# A two-helix minibinder against Mu-like prophage protein gp16

An arginine just after the opening methionine is the most distinctive residue on this face of Mu-like prophage protein gp16, from Pseudomonadota. It puts a positive charge on the N-terminal loop, beside helices rich in leucine and isoleucine.

The target sequence is: MRLTKEKAIQLIHIAKQQLCMDELSYRMLLNELTGKNSTKQMTIIQLIKVLEAMENKGFKKTTKRHHSPTTENAKVNSLIAHKIRAIWIDMHKQGLVRDGSENALNAFVRGVVNPIYAKRGMNIQVLNVGALRDDMASLVLERLKKWQARGGL

The starting binder, two helices in 64 residues, is: SRYLERMLREVERMSGRLMNEFMAAARSGSLSDGASDREMELISGMRKLLQRQLELMERIKEAQ

This is the structural model for those sequences.
């Protein structure tokens, strides 16, 4: 398979999501590196430069630097994601969920939130529970709580 | 040349395998922080293959 410009753009968008970059920080990064705020107008060389910069951010994310680029929303997402995982494990122990793995949880999360983003016309795909924003994380949490309560019937 | 074209086909084959692995990881719903590191590793590998693909294509063009 030959890698294309479109595939490079897809990789950048997924990297943005994996790094939990907010839209402003993302657009500033693009502009600082290339002078452009959209990947659609970039050359392949510029797309590679952006990917390389994002890789560097990904490798440094595990070191607890003062690099706290996110707002209170990222902090809330982390806390709610922890609660979602705990409920999923409890539902598995109760026999309400057949597959208690994180893979199954992430598939459930994608099935809930990605259609909502598509309906809103947003070009966002959530891949895992840790990437949920506070409104979607709260929605998923409430759905799981209702499901757990129903299974009590 | 024949050697350059073979090298490009090898890069394209590796790119296909890496993309398939990446899509499988994304489809399976990625795990915790460890899964995030794997996805970034796969993205890094694909960037390096794209750079090599572009280099080989330029060398083939120069060799005609």
């Amino acid at each position: 398979m030959r890698l294309t410009k479109e595939k490079a753009i897809q990789l950048i968008h997924i990297a943005k999501q994996q790094l939990c970059m907010d839209e402003l920080s993302y657009r500033m990064l693009l502009n600082e590196l290339t002078g452009k705020n959209s990947t659609k107008q970039m050359t392949i060389i510029q797309l590679i430069k952006v990917l390389e910069a994002m890789e560097n951010k990904g490798f440094k994310k595990t070191t607890k630097r003062h690099h706290s680029p996110t707002t209170e929303n990222a902090k809330v997402n982390s806390l709610i994601a922890h609660k979602i995982r705990a409920i999923w494990i409890d539902m598995h122990k109760q026999g309400l969920v057949r597959d208690g793995s994180e893979n199954a949880l992430n598939a459930f999360v994608r099935g809930v939130v990605n259609p909502i983003y598509a309906k809103r016309g947003m070009n966002i795909q959530v891949l895992n529970v840790g990437a949920l924003r506070d409104d979607m994380a709260s929605l998923v949490l409430e759905r799981l709580k209702k499901w757990q309560a129903r299974g009590g019937l | 040349s024949r050697y350059l074209e073979r090298m490009l086909r090898e890069v394209e084959r590796m790119s296909g395998r890496l993309m398939n692995e990446f899509m499988a990881a994304a489809r399976s719903g990625s795990l915790s922080d460890g899964a995030s590191d794997r996805e970034m590793e796969l993205i890094s590998g694909m960037r390096k293959l794209l750079q090599r693909q572009l280099e080989l294509m330029e060398r083939i063009k120069e060799a005609q």

All structures and binding outcomes here are computed predictions, not measurements. Each mutant is made from the running best and compared with it, beginning with the starting design.

## 1. Ser30 to Asp

Ser30 lies in the loop between the binder's helices. The starting design has no reliable placement on the target, so no contacts can be assigned. The modelled interface is essentially unchanged. The placement stays uncertain with the added negative charge, and serine is kept.

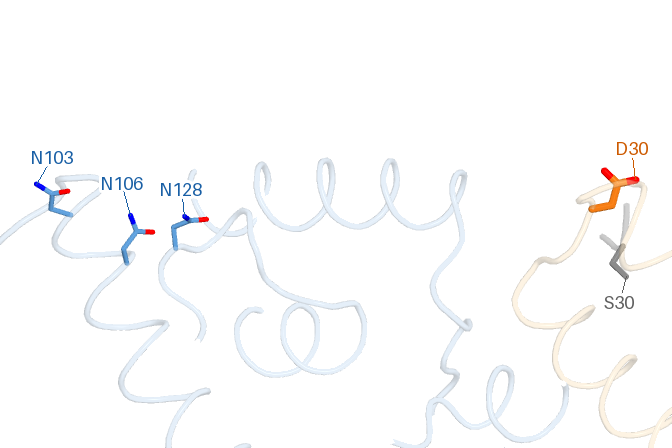
Binder Ser30 (gray) to Asp (orange), with target Asn103, Asn106 and Asn128 in blue. Dashes in these pictures mark polar contacts in a single prediction; the description keeps to bonds found in a majority of the models.

## 2. Ser15 to Ile and Leu54 to Phe

This mutant adds hydrophobic bulk at Ser15 in the binder's first helix and Leu54 in its second, neither of which has a defined partner. The modelled interface deteriorates. There is still no dependable binding mode to explain why, and both mutations are dropped.

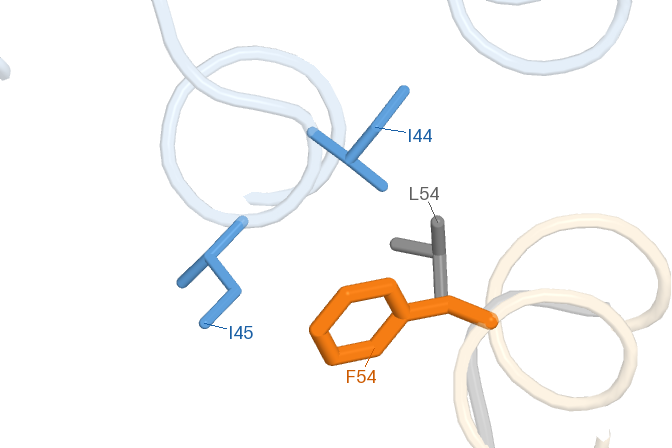
Binder Leu54 to Phe, with target Ile44 and Ile45.

## 3. Arg47 to Lys and Leu54 to Ile

Both mutations are conservative and fall in the binder's second helix, whose contacts remain undefined. Together they make the modelled interface deteriorate. Charge and hydrophobicity are roughly preserved, so reach or shape may matter, but the placement is too uncertain to tell. Neither is kept.

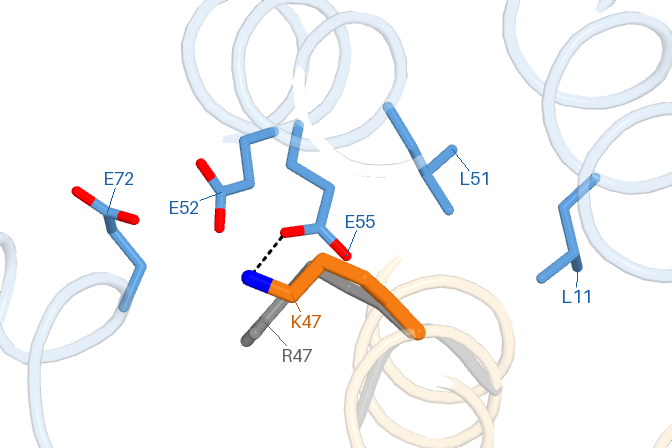
Binder Arg47 to Lys, with target Leu11, Leu51, Glu52 and Glu55.

## 4. Ala26 to Val and Met46 to Arg

Binder Ala26, late in the first helix, gains a branched side chain, while Met46 in the second becomes charged. Neither has assignable contacts beforehand. The result is a deterioration of the modelled interface, with no trustworthy geometry to account for it. The starting design remains the running best.

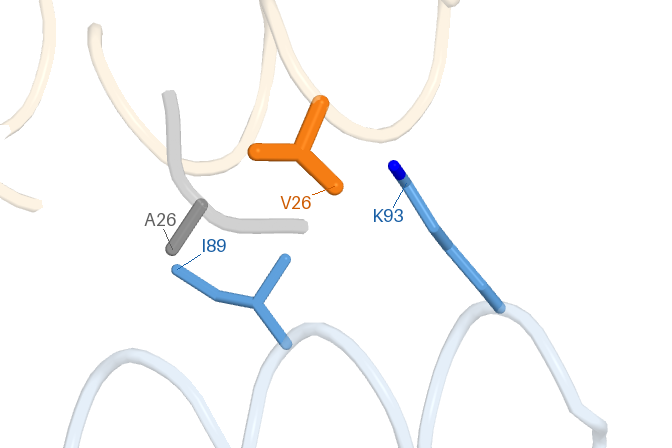
Binder Ala26 to Val, with target Ile89 and Lys93.

## 5. Ser36 to Gln and Met57 to Glu

Ser36 and Met57 lie toward opposite ends of the binder's second helix, with no established partners. The modelled interface improves, and the binder now takes a definite position. Its Glu57 forms a salt bridge with target Arg2, while its Gln36 just grazes target Gln18. The charge pair plausibly helps set the helix's register, although the two contributions cannot be separated. Both mutations are carried forward.

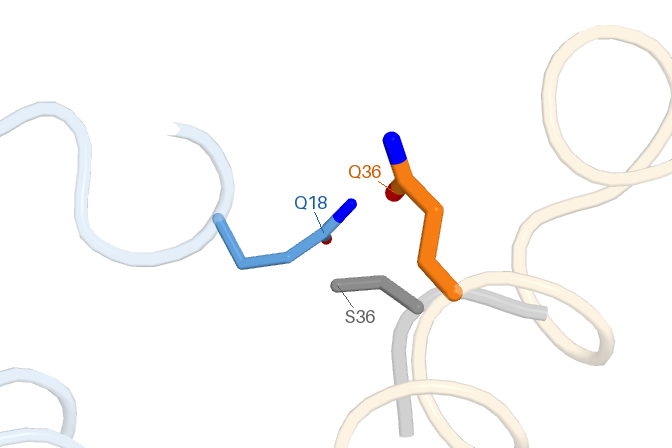
Binder Ser36 to Gln, with target Gln18.

## 6. Phe22 to Val

Phe22, in the binder's first helix, rests its ring against target Ile14. With valine there, the modelled interface improves greatly.

Val22 itself only brushes target Leu11 and Ile14, and the new packing appears nearby. Binder Met19 reaches target Leu11, and binder Glu39 trades a hydrogen bond to target Gln18 for packing against that residue and Ile14. The ring probably held the surfaces apart, and a smaller side chain lets its neighbours settle in. This mutant becomes the running best.

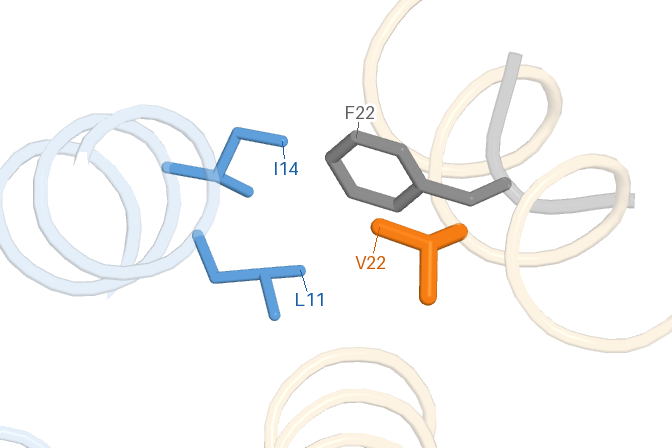
Binder Phe22 to Val, with target Leu11 and Ile14.

## 7. Met40 to Ile

From the binder's second helix, Met40 covers target Ala15 and Leu19. The mutation leaves the modelled interface about level. Isoleucine keeps Leu19 but loses Ala15, while binder Ala26 picks up target Ile14. The loss and gain may cancel, and methionine stays.

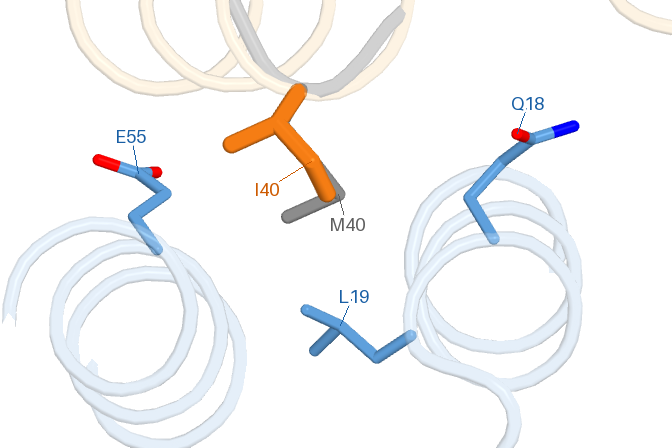
Binder Met40 to Ile, with target Gln18, Leu19 and Glu55.

## 8. Met19 to Trp and Glu39 to Ser

Met19, in the binder's first helix, lies against target Met1, Lys7 and Leu11. Glu39, in its second, meets target Ile14 and Gln18. Changing both improves the modelled interface.

Trp19 keeps the methionine's partners and adds target Gln10, while Ser39 retains only Gln18. Binder Met23 and Ala26 also close onto target Ile14. A broad indole suits this surface of leucine and long aliphatic stems, and the small serine may make room around Ile14, but neither effect is isolated. Both mutations join the running best.

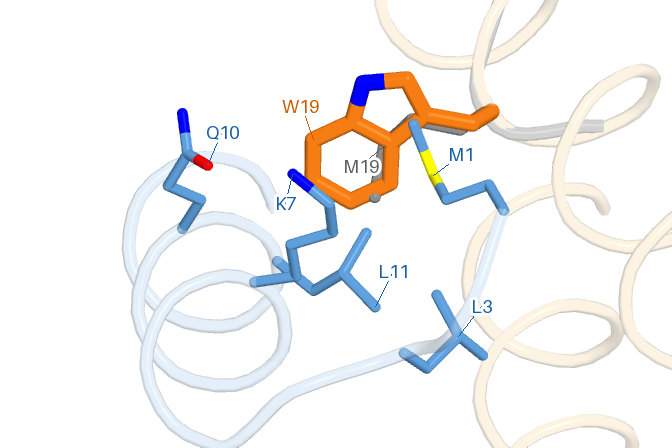
Binder Met19 to Trp, with target Met1, Leu3, Lys7, Gln10 and Leu11.

## 9. Asp37 to Thr

Asp37 sits early in the binder's second helix and has no persistent contact with the target. The modelled interface fares about the same. Although the binder shifts, threonine finds no partner either, which suggests that this position contributes little directly. Aspartate is retained.

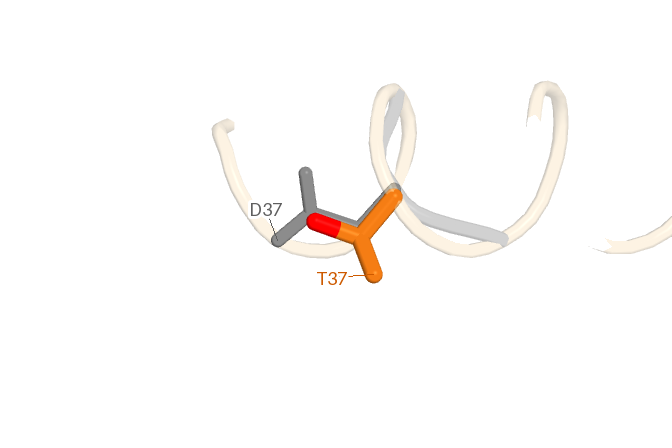
Binder Asp37 to Thr, with no target residue near enough to show.

## 10. Ser15 to Ala

Ser15, in the binder's first helix, sits against target Leu3. Removing its hydroxyl makes no appreciable difference to the modelled interface. Alanine still meets Leu3, though binder Glu12 loses its packing against target Arg2. The hydroxyl appears dispensable, but the running best is unchanged.

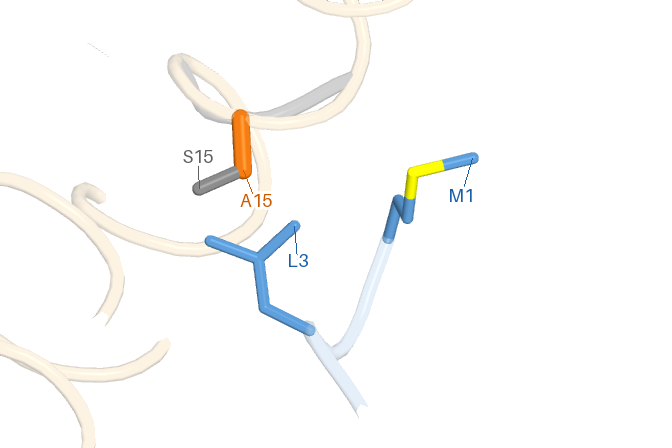
Binder Ser15 to Ala, with target Met1 and Leu3.

## 11. Glu12 to Ile and Gln53 to Met

Glu12, in the binder's first helix, lies against target Met1 and Arg2 and shares a main-chain hydrogen bond with Met1. Gln53, in the second, contacts target Arg2 and Leu3 and hydrogen-bonds to the Leu3 backbone.

The modelled interface deteriorates sharply, and the binder can no longer be placed reliably. Methionine cannot replace the glutamine's amide hydrogen bond, and a beta-branched isoleucine might disturb the close approach of the backbones. Either could be responsible, and both are discarded.

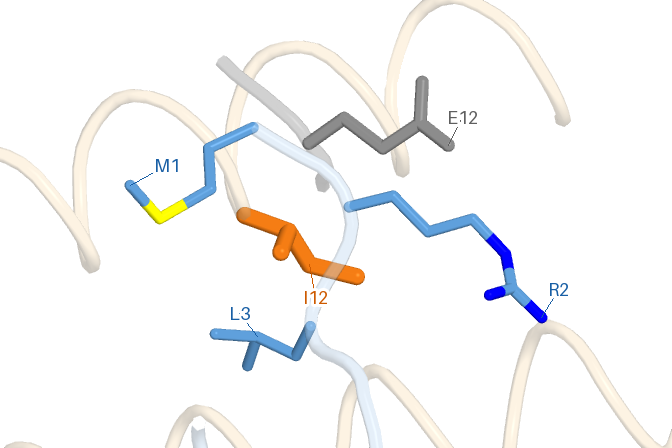
Binder Glu12 to Ile, with target Met1, Arg2 and Leu3.

## 12. Glu57 to Gln

This mutation neutralizes binder Glu57, the second-helix residue that forms a salt bridge with target Arg2. The modelled interface holds steady. Gln57 only skims the arginine, but binder Glu12 now makes a salt bridge to it, apparently compensating. The running best keeps Glu57.

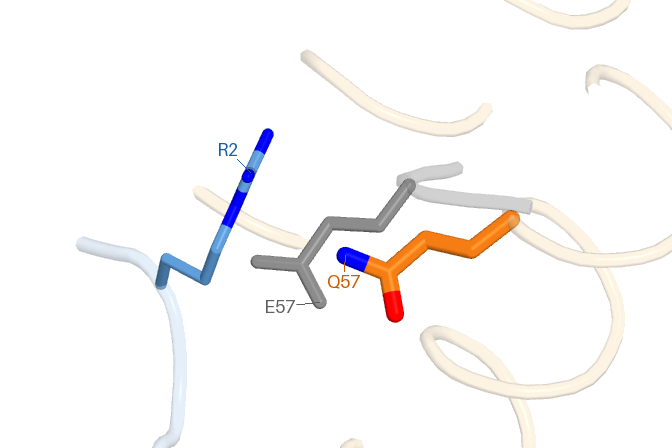
Binder Glu57 to Gln, with target Arg2.

## 13. Ala26 to Gln

Ala26, in the binder's first helix, touches target Ile14. Lengthening it brings no real change in the quality of the modelled interface. Gln26 keeps that contact and hydrogen-bonds to target Gln17, but the binder shifts and its Met23 leaves Ile14. The new bond may merely offset the lost packing, and alanine stays.

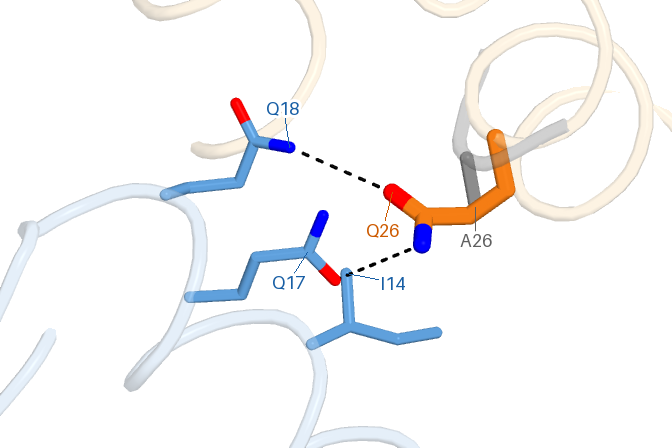
Binder Ala26 to Gln, with target Ile14, Gln17 and Gln18.

## 14. Gln36 to Arg

In the running best, Gln36 of the second helix hydrogen-bonds to the backbone of target Gln18. With arginine, the modelled interface comes out much the same. Arg36 leans on Gln18 without that bond, while binder Ser39 gains a hydrogen bond to the same residue. One polar contact seems to replace another, and the mutation is not adopted.

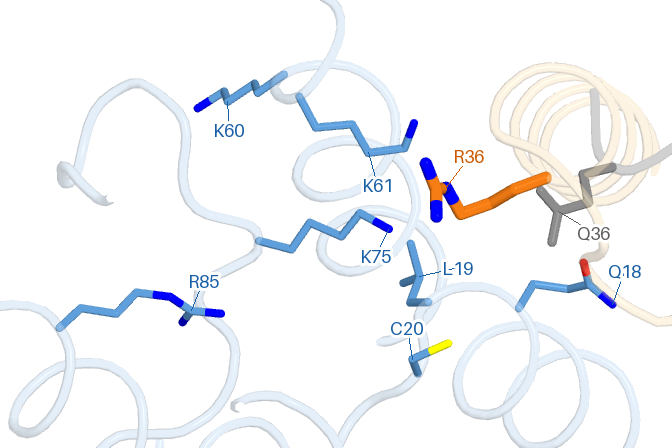
Binder Gln36 to Arg, with target residues including Gln18, Leu19 and Cys20.

## 15. Val22 to Phe and Leu54 to Trp

Binder Val22 lightly contacts target Leu11 and Ile14, while binder Leu54, on the other helix, rests on target Ile44. The modelled interface deteriorates.

Both rings find partners: Phe22 presses on target Leu11 and Ile14, and Trp54 spans target Ile44 and Ile45. However, the binder moves, its Met23 and Ala26 lose target Ile14, and its Met46 loses target Leu3. This fits the crowding by Phe22 inferred from mutant 6, though tryptophan may share the blame. Neither is kept.

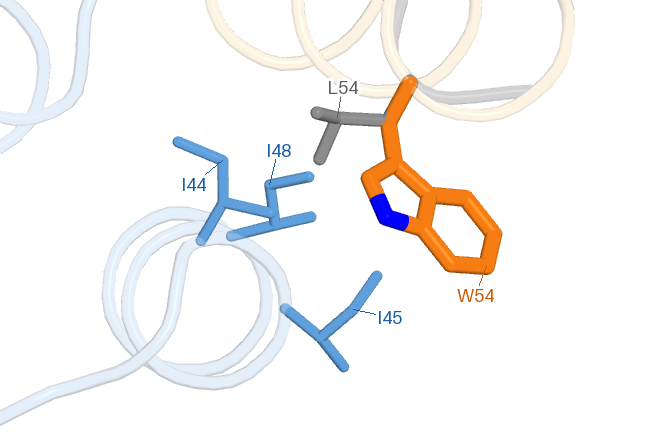
Binder Leu54 to Trp, with target Ile44, Ile45 and Ile48.

## 16. Ser15 to Thr and Gln36 to Arg

Binder Ser15 meets target Leu3, and binder Gln36 bonds to the backbone of target Gln18. Replacing the pair makes the modelled interface deteriorate.

Thr15 touches target Met1 as well as Leu3, and Arg36 lies against Gln18. The binder shifts, its Glu12 forming a salt bridge with target Arg2 and its Trp19 reaching Leu3. Since Arg36 alone was neutral, suspicion falls on threonine or the combination. A branched side chain may fit poorly where serine and alanine sit comfortably. Both mutations are dropped.

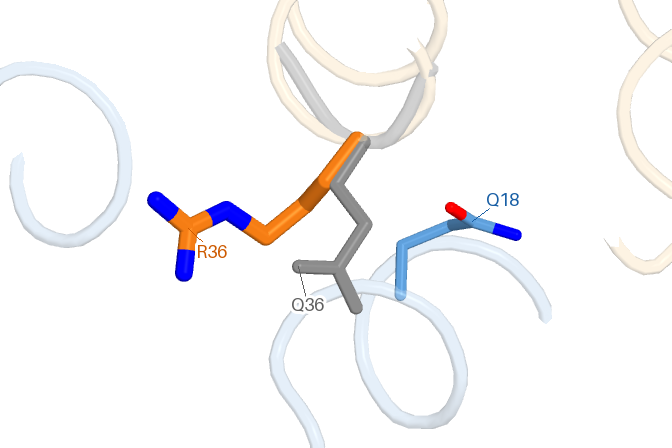
Binder Gln36 to Arg, with target Gln18.

## 17. Gln36 to Ile and Leu49 to Glu

Along the binder's second helix, Gln36 holds the backbone of target Gln18, and Leu49 makes glancing contact with target Leu3. Here the modelled interface deteriorates severely, leaving no dependable placement.

Isoleucine cannot make the side-chain hydrogen bond, but arginine lost it without penalty, so that is an incomplete explanation. A carboxylate near the hydrophobic Leu3 may be costly, as may a branched, nonpolar residue at binder position 36. The causes cannot be separated, and the running best stands.

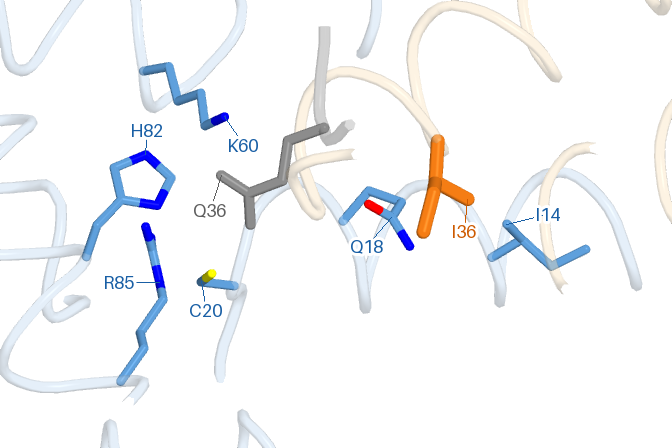
Binder Gln36 to Ile, with target residues including Ile14, Gln18 and Cys20.

## 18. Glu12 to Met and Leu31 to Asn

Binder Glu12 contacts target Met1 and Arg2, whereas Leu31, in the binder's loop, has no lasting target partner. The modelled interface neither improves nor deteriorates appreciably. Met12 preserves the packing and the main-chain hydrogen bond to Met1, and Asn31 remains unengaged.

The charge at binder position 12 thus seems optional, which points to branching or the loss of Gln53 as the trouble in mutant 11. Neither mutation is carried forward.

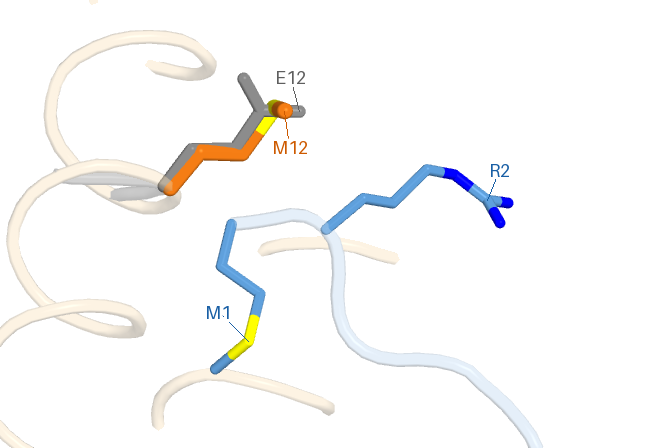
Binder Glu12 to Met, with target Met1 and Arg2.

## 19. Gly16 to Trp

Gly16, in the binder's first helix, scarcely reaches target Met1. Tryptophan leaves the modelled interface roughly where it was. The ring settles against Met1, while target Arg2 gains a salt bridge from binder Glu12 and packing from binder Glu57. The contacts do not explain why this brings no benefit. Glycine stays.

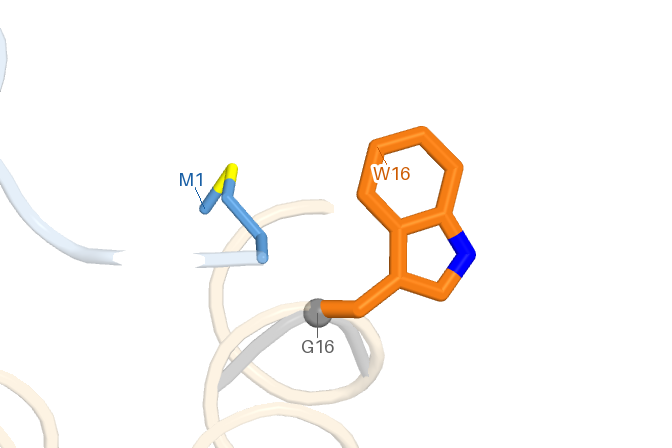
Binder Gly16 to Trp, with target Met1.

## What this target wants from a binder

The overall best is mutant 8, whose modelled interface is confidently placed and greatly improved over the start. It carries Met19 to Trp, Phe22 to Val, Ser36 to Gln, Glu39 to Ser and Met57 to Glu.

Its sequence is: SRYLERMLREVERMSGRLWNEVMAAARSGSLSDGAQDRSMELISGMRKLLQRQLELEERIKEAQ

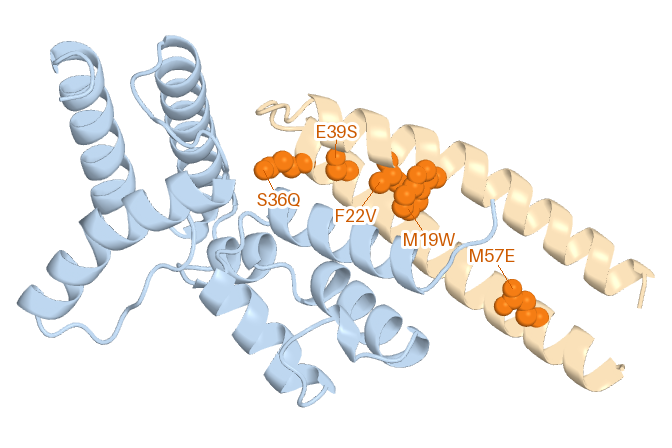
The final complex, with the target pale blue, the binder pale orange and side chains that differ from the start as orange spheres.

The predictions favor a hydrophobic centre built from both binder helices. On the first, the broad Trp19 covers target Met1, Lys7, Gln10 and Leu11, while Met23 and Ala26 meet target Ile14. On the second, Met40, Ile43 and Met46 together cover target Leu3, Leu11, Ile14, Ala15 and Leu19, and binder Leu50 and Leu54 extend the aliphatic strip to target Ile44.

Around that centre, they favor polar partners. At the target's N-terminal loop, binder position 12 bonds through its main chain to Met1, the amide of binder Gln53 holds the Leu3 backbone, and an acid pairs with Arg2. Elsewhere, binder Gln36 and Ser39 meet target Gln18, while binder Ser44 and Arg47 give target Glu55 a hydrogen bond and a salt bridge. Many of these positions were never varied alone, so their roles are inferred from the structure.

The predictions also favor small side chains where the surfaces approach: valine at binder position 22, and serine or alanine at 15. They argue against phenylalanine at 22 and, more tentatively because the mutations came in pairs, against branching at 12 or 15, isoleucine at 36, an acid at 49, methionine at 53 and aromatics at 54. Above all, they discourage bulk that gains a local contact at the expense of neighbouring packing.